Plasmid stabilization protein against a nanobody: a walk through the mutants

Our target was a plasmid stabilization protein from an unclassified member of Candidatus Aminicenantes.

Target sequence: MNSPEKSWRISRVANEARRAIEALDLKTQEKILRALESLQKDPFPKNVKKIKGKEDIFRLRVGNFRIYFRIASSSRCVEIVLFDQRGAIKNKILERF

Starting nanobody: QVQLVESGGGSVQAGGSLRLSCAASGSISEIRAMGWFRQAPGKEREGVAALITSSGSTYYANSVKGRFTVSLDNAKNTVYLQMNSLKPEDTALYYCAASLLSLGRRLSTLAISYWGQGTQVTVSA

Predicted structure:
């Protein structure tokens, strides 16, 4: 039985990240969705790294793409804050988080 | 946070109709898709119907096309599933679901953020 409970919940997706993902073709969108679903089971797989100097901001690599997310451990929530193709994001944008 | 509360389940004889409701509350402006899943005993949960909130586009499992209709009342923040011509194989626990993304092949690859508790539908032969 698939439980309606998951260990972690995606509780927010920033508008810029949502729009960037929606601009991808359907096949790539499905790849991103599967990665997001896997974060709901375990937000710390091997391909996740913490962003130095940012409180609870992490990066997940999916092929040529990077998903930046915040962890709220007390509520077991994952917030998607940025979505980027490899190498595009500047530190200035990340400072907003 | 979003809360989803289903209602309208019950028992009906084959050929009958039921209308399920799912009232959404909380931070609902971020919801991009809403839909219905169902799970019969001993089976995997399956997508039944979904609605994309921005476009109004709807999607249905082949087993329910022509019999079920999903709709949204924005004023009440309520999604409905009108189920007509019910069959015994429609017997299941029906879950309302909401996603913050409207991506991929709608029914088969949703990253669901919120689930309701479920409402039972039982269809007797």
């Amino acid at each position: 039985m698939n439980s309606p409970e998951k260990s972690w919940r995606i509780s927010r997706v920033a508008n810029e990240a949502r729009r960037a993902i929606e601009a991808l073709d359907l096949k790539t969108q499905e790849k991103i969705l599967r990665a997001l679903e896997s974060l709901q089971k375990d937000p710390f797989p091997k391909n996740v790294k913490k962003i130095k100097g940012k409180e609870d901001i992490f990066r997940l690599r999916v092929g040529n793409f990077r998903i930046y997310f915040r962890i709220a451990s007390s509520s077991r929530c994952v917030e998607i804050v940025l979505f980027d193709q490899r190498g595009a994001i500047k530190n200035k944008i990340l400072e907003r988080f | 946070q979003v809360q989803l509360v289903e209602s309208g389940g019950g028992s009906v004889q084959a050929g009958g109709s039921l209308r399920l409701s799912c009232a959404a509350s909380g931070s609902i402006s971020e919801i991009r898709a809403m839909g219905w899943f169902r799970q019969a005993p001993g089976k995997e949960r399956e997508g039944v119907a979904a609605l994309i909130t921005s476009s109004g586009s709807t999607y249905y499992a082949n087993s329910v096309k022509g019999r079920f209709t999903v709709s949204l009342d924005n004023a009440k923040n309520t999604v409905y599933l009108q189920m007509n011509s019910l069959k015994p194989e429609d017997t299941a626990l029906y879950y309302c679901a909401a996603s913050l993304l409207s991506l991929g092949r709608r029914l088969s690859t949703l990253a669901i953020s919120y689930w309701g508790q479920g409402t039972q539908v039982t269809v007797s032969a």

Every structure and every binding result you will hear about was computed, and none was measured.

The first mutant carried L110N + A111Q + Y114K, all in CDR3, counting residues straight along the chain. In the starting design, L110 lightly touched the target's E37, and A111 made slight contact with L33, E37 and Q40. Y114 hydrogen-bonded to the target's R9 and packed against it. Scoring L110N + A111Q + Y114K suggests far poorer binding to the target, so the starting design remained the working design. The mutant's pose was too uncertain to read new contacts from. One plausible problem is that lysine brought a positive charge towards R9, but the three substitutions can't be separated.

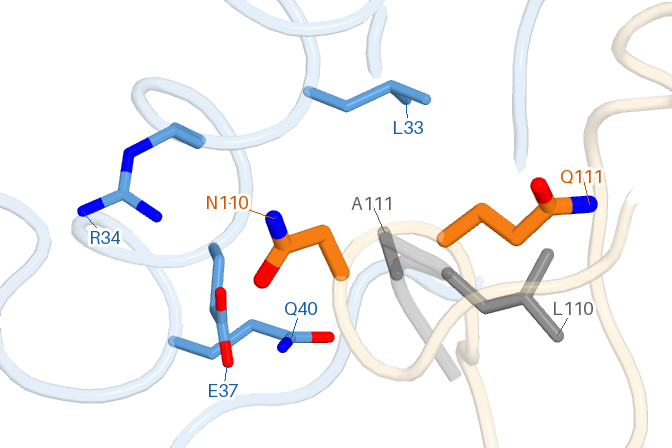
Close-up of L110N and A111Q, with the old side chains in gray, the new ones in orange and the target's L33, R34, E37 and Q40 in blue. Dashes in these pictures mark polar contacts in a single prediction; only those that persist from model to model count as bonds in the text.

Next came L103F + I112T + S113I, again in CDR3. L103 had packed against I21, E22, Q29 and L33 on the target's helices. I112 gave a backbone hydrogen bond to Q40, and the side chain of S113 bonded to the backbone of I10. Given L103F + I112T + S113I, the model would expect binding that is greatly diminished. The working design was kept. Again the pose was unclear. Isoleucine can't make the hydrogen bond that the S113 side chain made, which may be part of the loss.

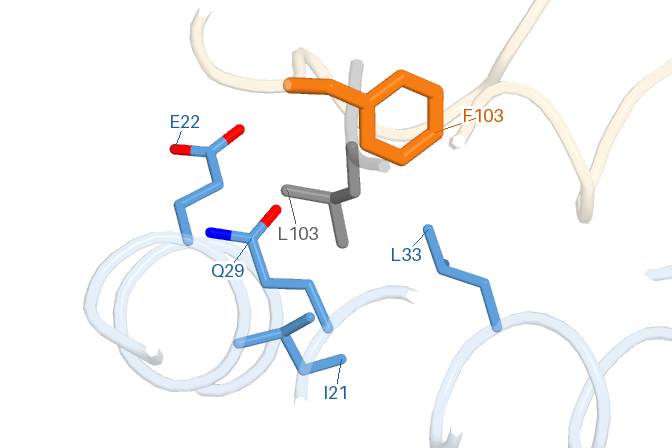
Close-up of L103F, with the target's I21, E22, Q29 and L33.

The third mutant combined R32K in CDR1 with I112L + Y114E in CDR3. R32 packed on the target's R18 despite their like charges, while I112 and Y114 held Q40 and R9 as before. The binder with R32K + I112L + Y114E is predicted to underperform the running best, so nothing was carried forward. K32 kept the old contact with R18, and L112 packed on L33, L36 and E37. But the pose shifted, S113 lost its bond to I10, and E114 only grazed R9. Perhaps glutamate's charge could not replace the packing of the tyrosine ring.

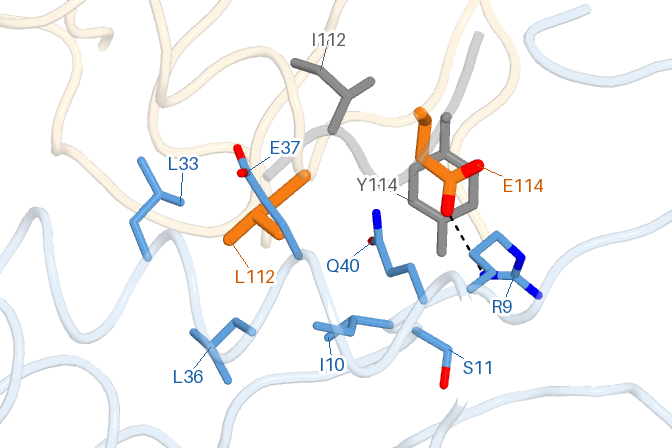
Close-up of I112L and Y114E, with the target's R9, I10, S11, L33, L36, E37 and Q40.

Then we had R32I in CDR1 with L101N + S102E in CDR3. R32 sat against R18, L101 packed on V13 and R18, and S102 lightly touched E22. Scoring R32I + L101N + S102E suggests far poorer binding to the target, and the working design stood. No reliable new contacts could be assigned. Polar asparagine is probably a poor partner for V13, though the other two changes may have contributed.

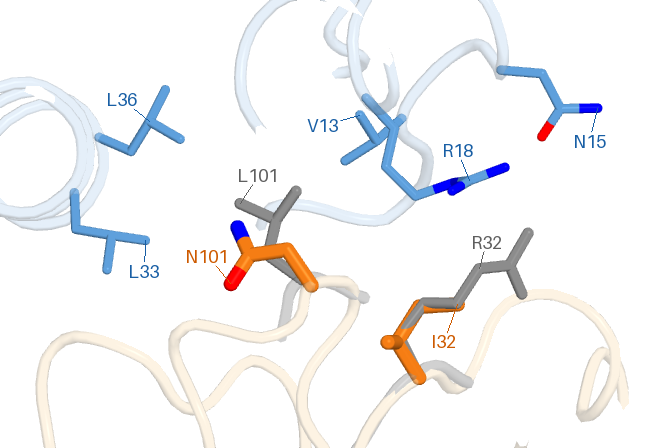
Close-up of R32I and L101N, the mutant laid onto the earlier design's pose, with the target's V13, N15, R18, L33 and L36.

The next mutant had a single substitution, L101V, at that same CDR3 position beside V13 and R18. Given L101V, the model would expect binding that is greatly diminished. The leucine stayed. The pose was not dependable, but valine is nonpolar too, so the likely difference is size: a shorter side chain has less surface to offer.

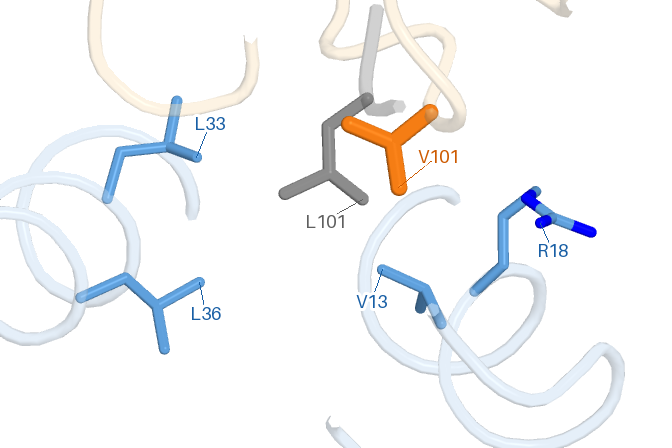
Close-up of L101V, with the target's V13, R18, L33 and L36.

After that came I28T in CDR1 with L101F + L103G in CDR3. I28 had no steady contact with the target. L101 packed on V13 and R18, and L103 on I21, E22, Q29 and L33. The binder with I28T + L101F + L103G is predicted to outbind the running best, and all three substitutions went into the working design. T28 still touched nothing steadily. F101 now packed on V13, R18, I21, E22, L33 and L36, while G103 gave a backbone hydrogen bond to E22. Nearby, L100 gained packing on I10, L110 on E30, and the S113 backbone bonded to R9. The larger nonpolar ring at 101 is a likely contributor, but this mutant alone can't assign the credit.

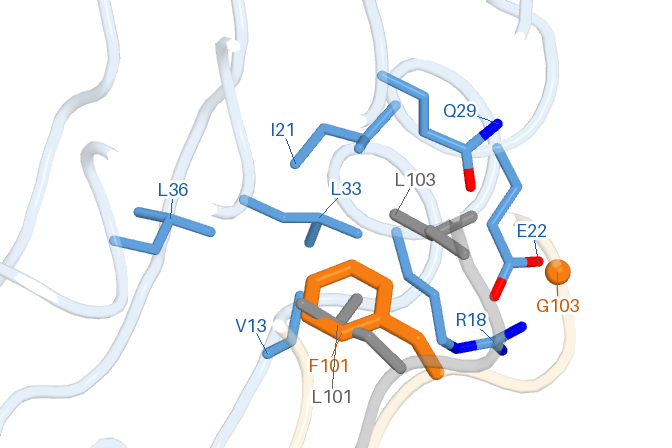
Close-up of L101F and L103G, with the target's V13, R18, I21, E22, Q29, L33 and L36.

On that new background we tried L100E + R105N + Y114W, all in CDR3. L100 packed on the target loop from I10 to V13, R105 packed on E30 and formed a salt bridge with it, and Y114 packed on R9. Scoring L100E + R105N + Y114W suggests far poorer binding to the target. None of the three was kept. The new contacts could not be read with confidence. Placing a charged glutamate where leucine met I10 and V13 may have hurt, although the blame is shared among three changes.

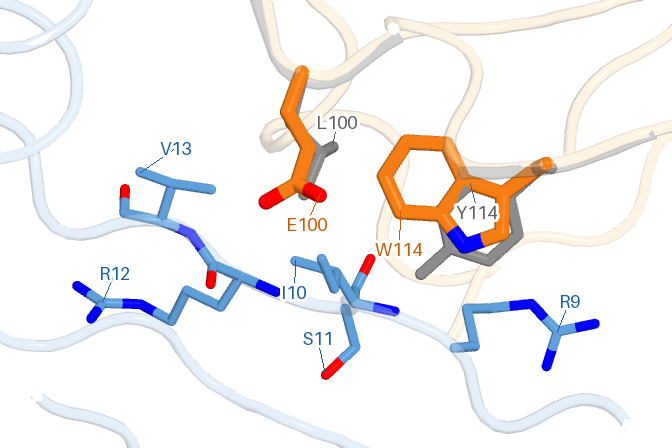
Close-up of L100E and Y114W, the mutant laid onto the earlier design's pose, with the target's R9, I10, S11, R12 and V13.

The next mutant was G103S, at the CDR3 glycine whose backbone bonded to E22. Given G103S, the model would expect binding that is essentially unaltered. Glycine stayed in the working design. S103 packed on E22 in place of the backbone bond. Both residues are small, which may be why the exchange cost so little.

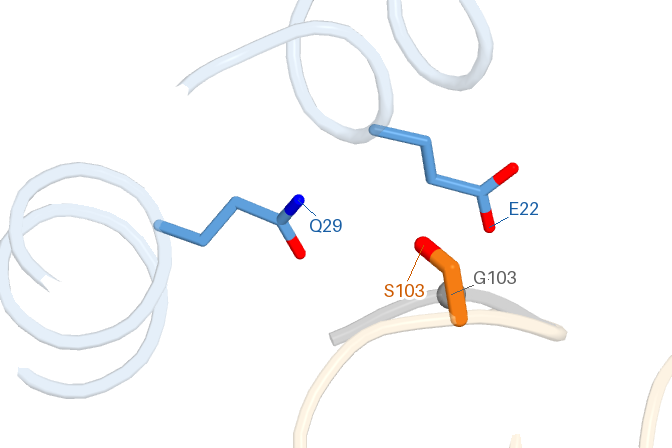
Close-up of G103S, with the target's E22 and Q29.

We then returned to 101 with F101H. The phenylalanine packed on V13, R18, I21, E22, L33 and L36. The binder with F101H is predicted to underperform the running best by a wide margin, so F101 remained. The pose was uncertain. Histidine also has an aromatic ring, but a smaller and more polar one, which probably suits these nonpolar neighbours less well.

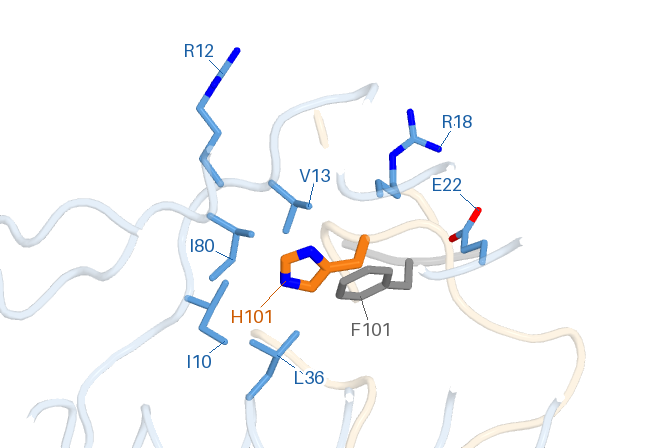
Close-up of F101H, the mutant laid onto the earlier design's pose, with the target's I10, R12, V13, R18, E22, L36 and I80.

Another mutant joined R32N in CDR1 to F101W + S102N in CDR3. By now R32 hydrogen-bonded to N15 as well as packing on R18. F101 had its broad set of contacts, and the backbone of S102 bonded to E22. Scoring R32N + F101W + S102N suggests far poorer binding to the target, and the working design was unchanged. No firm pose emerged. Tryptophan may simply be too big here, but with two other changes present, that remains a guess.

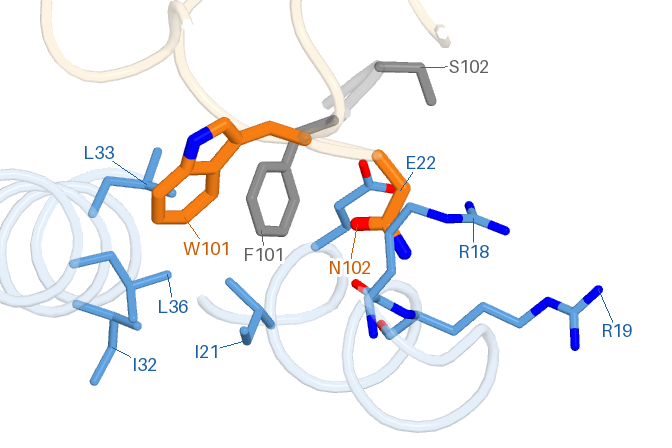
Close-up of F101W and S102N, the mutant laid onto the earlier design's pose, with the target's R18, R19, I21, E22, I32, L33 and L36.

F101D tested the same position alone, against the same ring contacts. Given F101D, the model would expect binding that is greatly diminished. F101 was retained. The contacts of D101 could not be placed reliably, but a negative charge is a poor match for V13, I21, L33 and L36, and that is the likely reason.

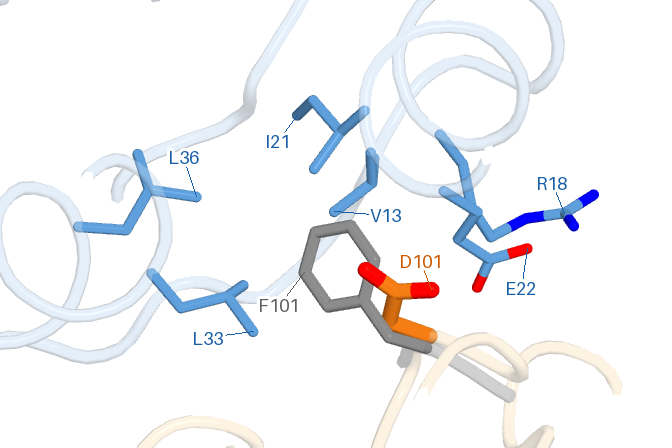
Close-up of F101D, the mutant laid onto the earlier design's pose, with the target's V13, R18, I21, E22, L33 and L36.

Moving along CDR3, we looked at G104E. G104 made a backbone hydrogen bond to the target's Q29. The binder with G104E is predicted to match the running best, more or less, and the glycine was kept. E104 packed on L26 and no longer showed the bond to Q29. One contact seems to have been traded for another.

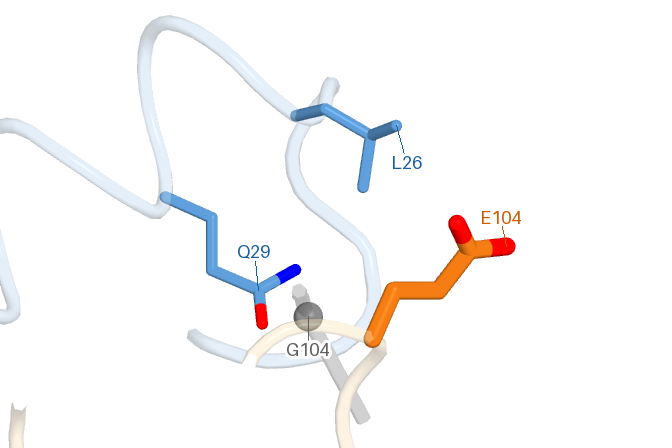
Close-up of G104E, with the target's L26 and Q29.

G104L changed the same glycine, with the same backbone bond to Q29 at stake. Scoring G104L suggests better binding to the target, so L104 joined the working design. Oddly, L104 itself had no steady target contact. R106 gained packing on L26, and the backbone of A111 bonded to E37, while G103 lost its bond to E22 and R105 lost both its packing and its salt bridge with E30. These contacts don't clearly explain the gain.

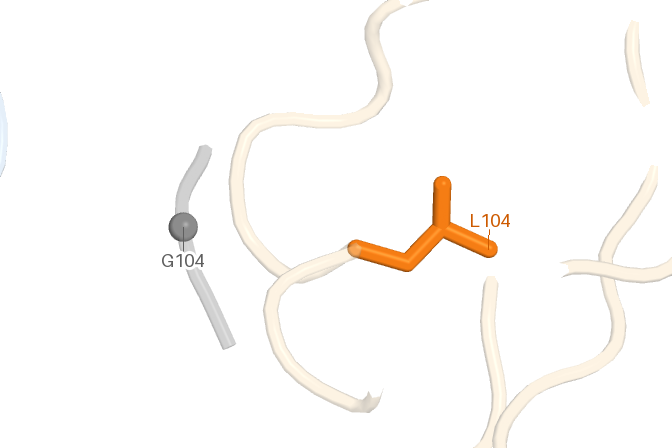
Close-up of G104L, the old binder laid onto the new pose, with no target residue close enough to be drawn.

The following mutant carried Y114D alone. Y114 packed on R9. Given Y114D, the model would expect binding that is greatly diminished, and the tyrosine stayed. D114 did form a salt bridge with R9. However, L100 lost packing on S11, and A111 lost both its packing on L33 and its backbone bond to E37. The new charge pairing apparently did not make up for the lost ring and the contacts that went with it.

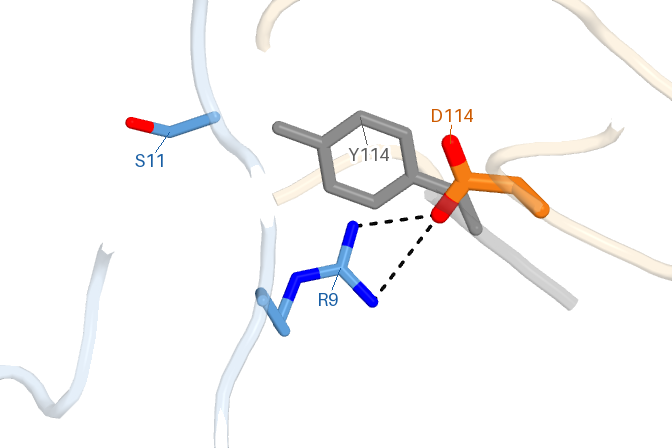
Close-up of Y114D, with the target's R9 and S11.

A111N came next. A111 packed on L33 and gave a backbone bond to E37. The binder with A111N is predicted to underperform the running best, so the alanine was kept. N111 actually looked busier: its side chain bonded to the backbone of L33, it packed on L33 and E37, and its backbone bond to E37 survived. L110 also gained packing on E37. But R106 lost L26, and I112 lost its backbone bond to Q40. Perhaps the larger, more polar side chain disturbed its neighbours.

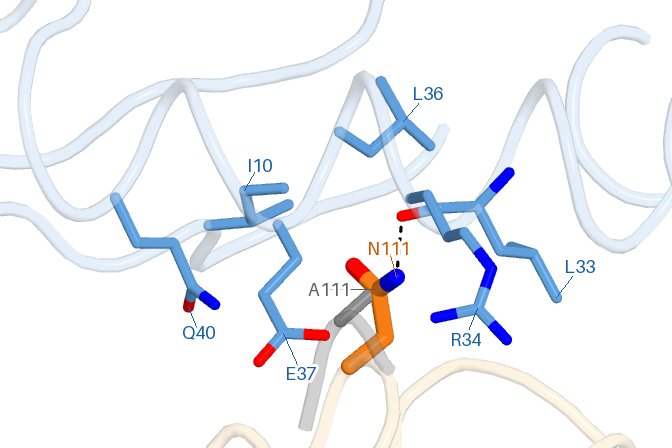
Close-up of A111N, with the target's I10, L33, R34, L36, E37 and Q40.

Y114L again altered the tyrosine packed on R9. Scoring Y114L suggests poorer binding to the target, and Y114 remained in place. L114 made no steady contact. S102 lost a hydrogen bond to E22, and the backbone bonds from A111 to E37 and from S113 to R9 disappeared. Leucine is nonpolar but has no aromatic ring, which may be what R9 was missing.

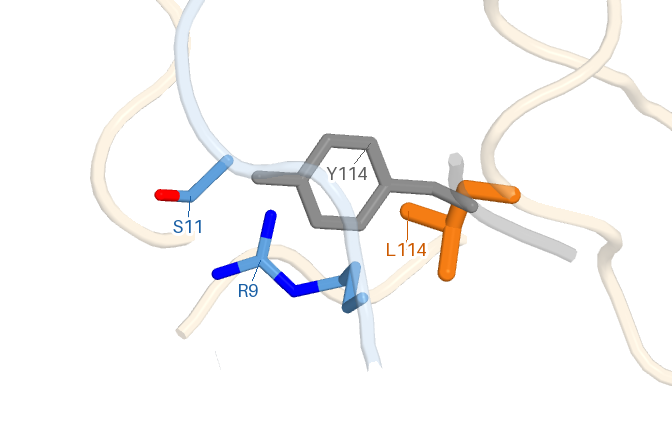
Close-up of Y114L, with the target's R9 and S11.

Then R32K in CDR1 was combined with S113D + Y114K in CDR3. R32 packed on R18, S113 bonded to R9 through its backbone and to the I10 backbone through its side chain, and Y114 packed on R9. Given R32K + S113D + Y114K, the model would expect binding that is greatly diminished. The working design was untouched. The pose was unresolved. Lysine facing R9 sets like charges together, a plausible but unproven cause in this trio.

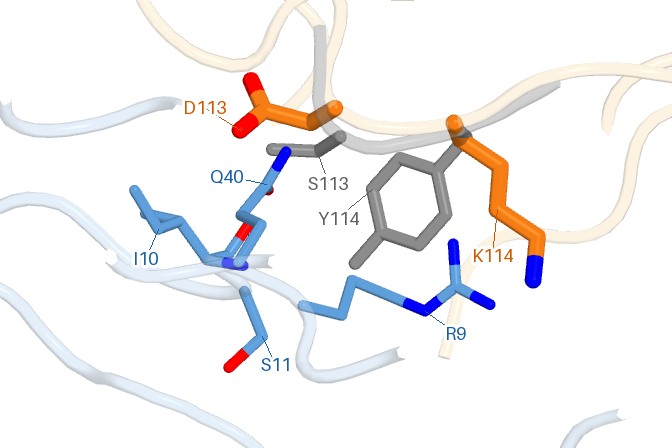
Close-up of S113D and Y114K, the mutant laid onto the earlier design's pose, with the target's R9, I10, S11 and Q40.

The last mutant was L100F + T109N + L110R, all in CDR3. L100 packed on I10 through V13, T109 brushed E37, and L110 packed on L33 and R34. The binder with L100F + T109N + L110R is predicted to underperform the running best by a wide margin, so it was set aside. F100 and N109 kept the old contacts. R110 formed a salt bridge with E30 and packed on R34 and E37, but A111 lost L33 and E37, and S113 lost its side-chain bond to I10. Placing R110 near the like-charged R34 may have contributed.

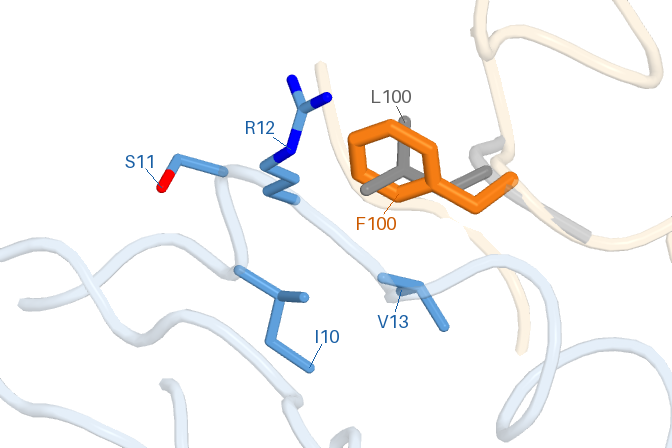
Close-up of L100F, with the target's I10, S11, R12 and V13.

That left the design with I28T + L101F + L103G + G104L as the overall best, predicted to bind far better than the start, with moderate confidence in its modelled interface.

Final design: QVQLVESGGGSVQAGGSLRLSCAASGSTSEIRAMGWFRQAPGKEREGVAALITSSGSTYYANSVKGRFTVSLDNAKNTVYLQMNSLKPEDTALYYCAASLFSGLRRLSTLAISYWGQGTQVTVSA

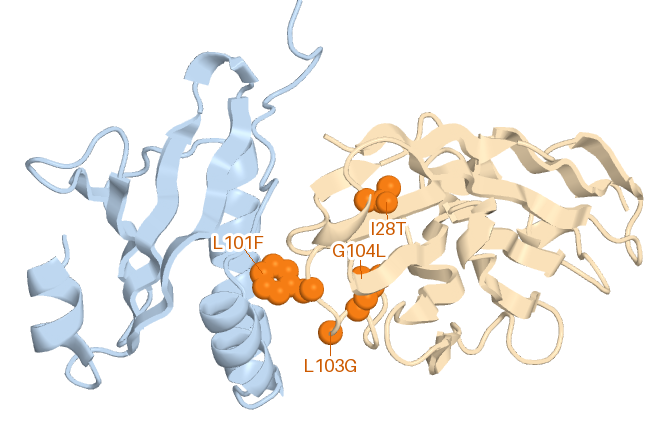
The whole final complex, with the target in pale blue, the binder in pale orange and the side chains that differ from the start as orange spheres.

So what does this target seem to want? The predictions favor a large, nonpolar aromatic residue at 101, set among V13, I21, L33 and L36. Phenylalanine was the best choice tried. Valine, histidine and aspartate each fared far worse alone, while asparagine and tryptophan failed only in company. At 114, they favor tyrosine against R9: neither aspartate's charge nor leucine's nonpolar surface replaced it, and lysine, glutamate and tryptophan appeared only in losing combinations.

They also favor a small residue at 111, where asparagine lost ground despite extra contacts. At 103, glycine and serine were about equal. At 104, leucine was preferred and glutamate was tolerated, though the leucine's benefit remains unexplained.

The case is weaker elsewhere, because the changes came in groups. Keeping leucine at 100 and 110, isoleucine at 112 and serine at 113 is the cautious choice, since these hold the I10 to V13 loop, L33, R34, Q40, R9 and I10 between them. R32 packs on R18 despite the like charge, and no replacement was tested alone. What to avoid, on these predictions, is polarity or charge at 101, and trading Y114 for a salt bridge to R9. A new contact is worth little if its neighbours let go.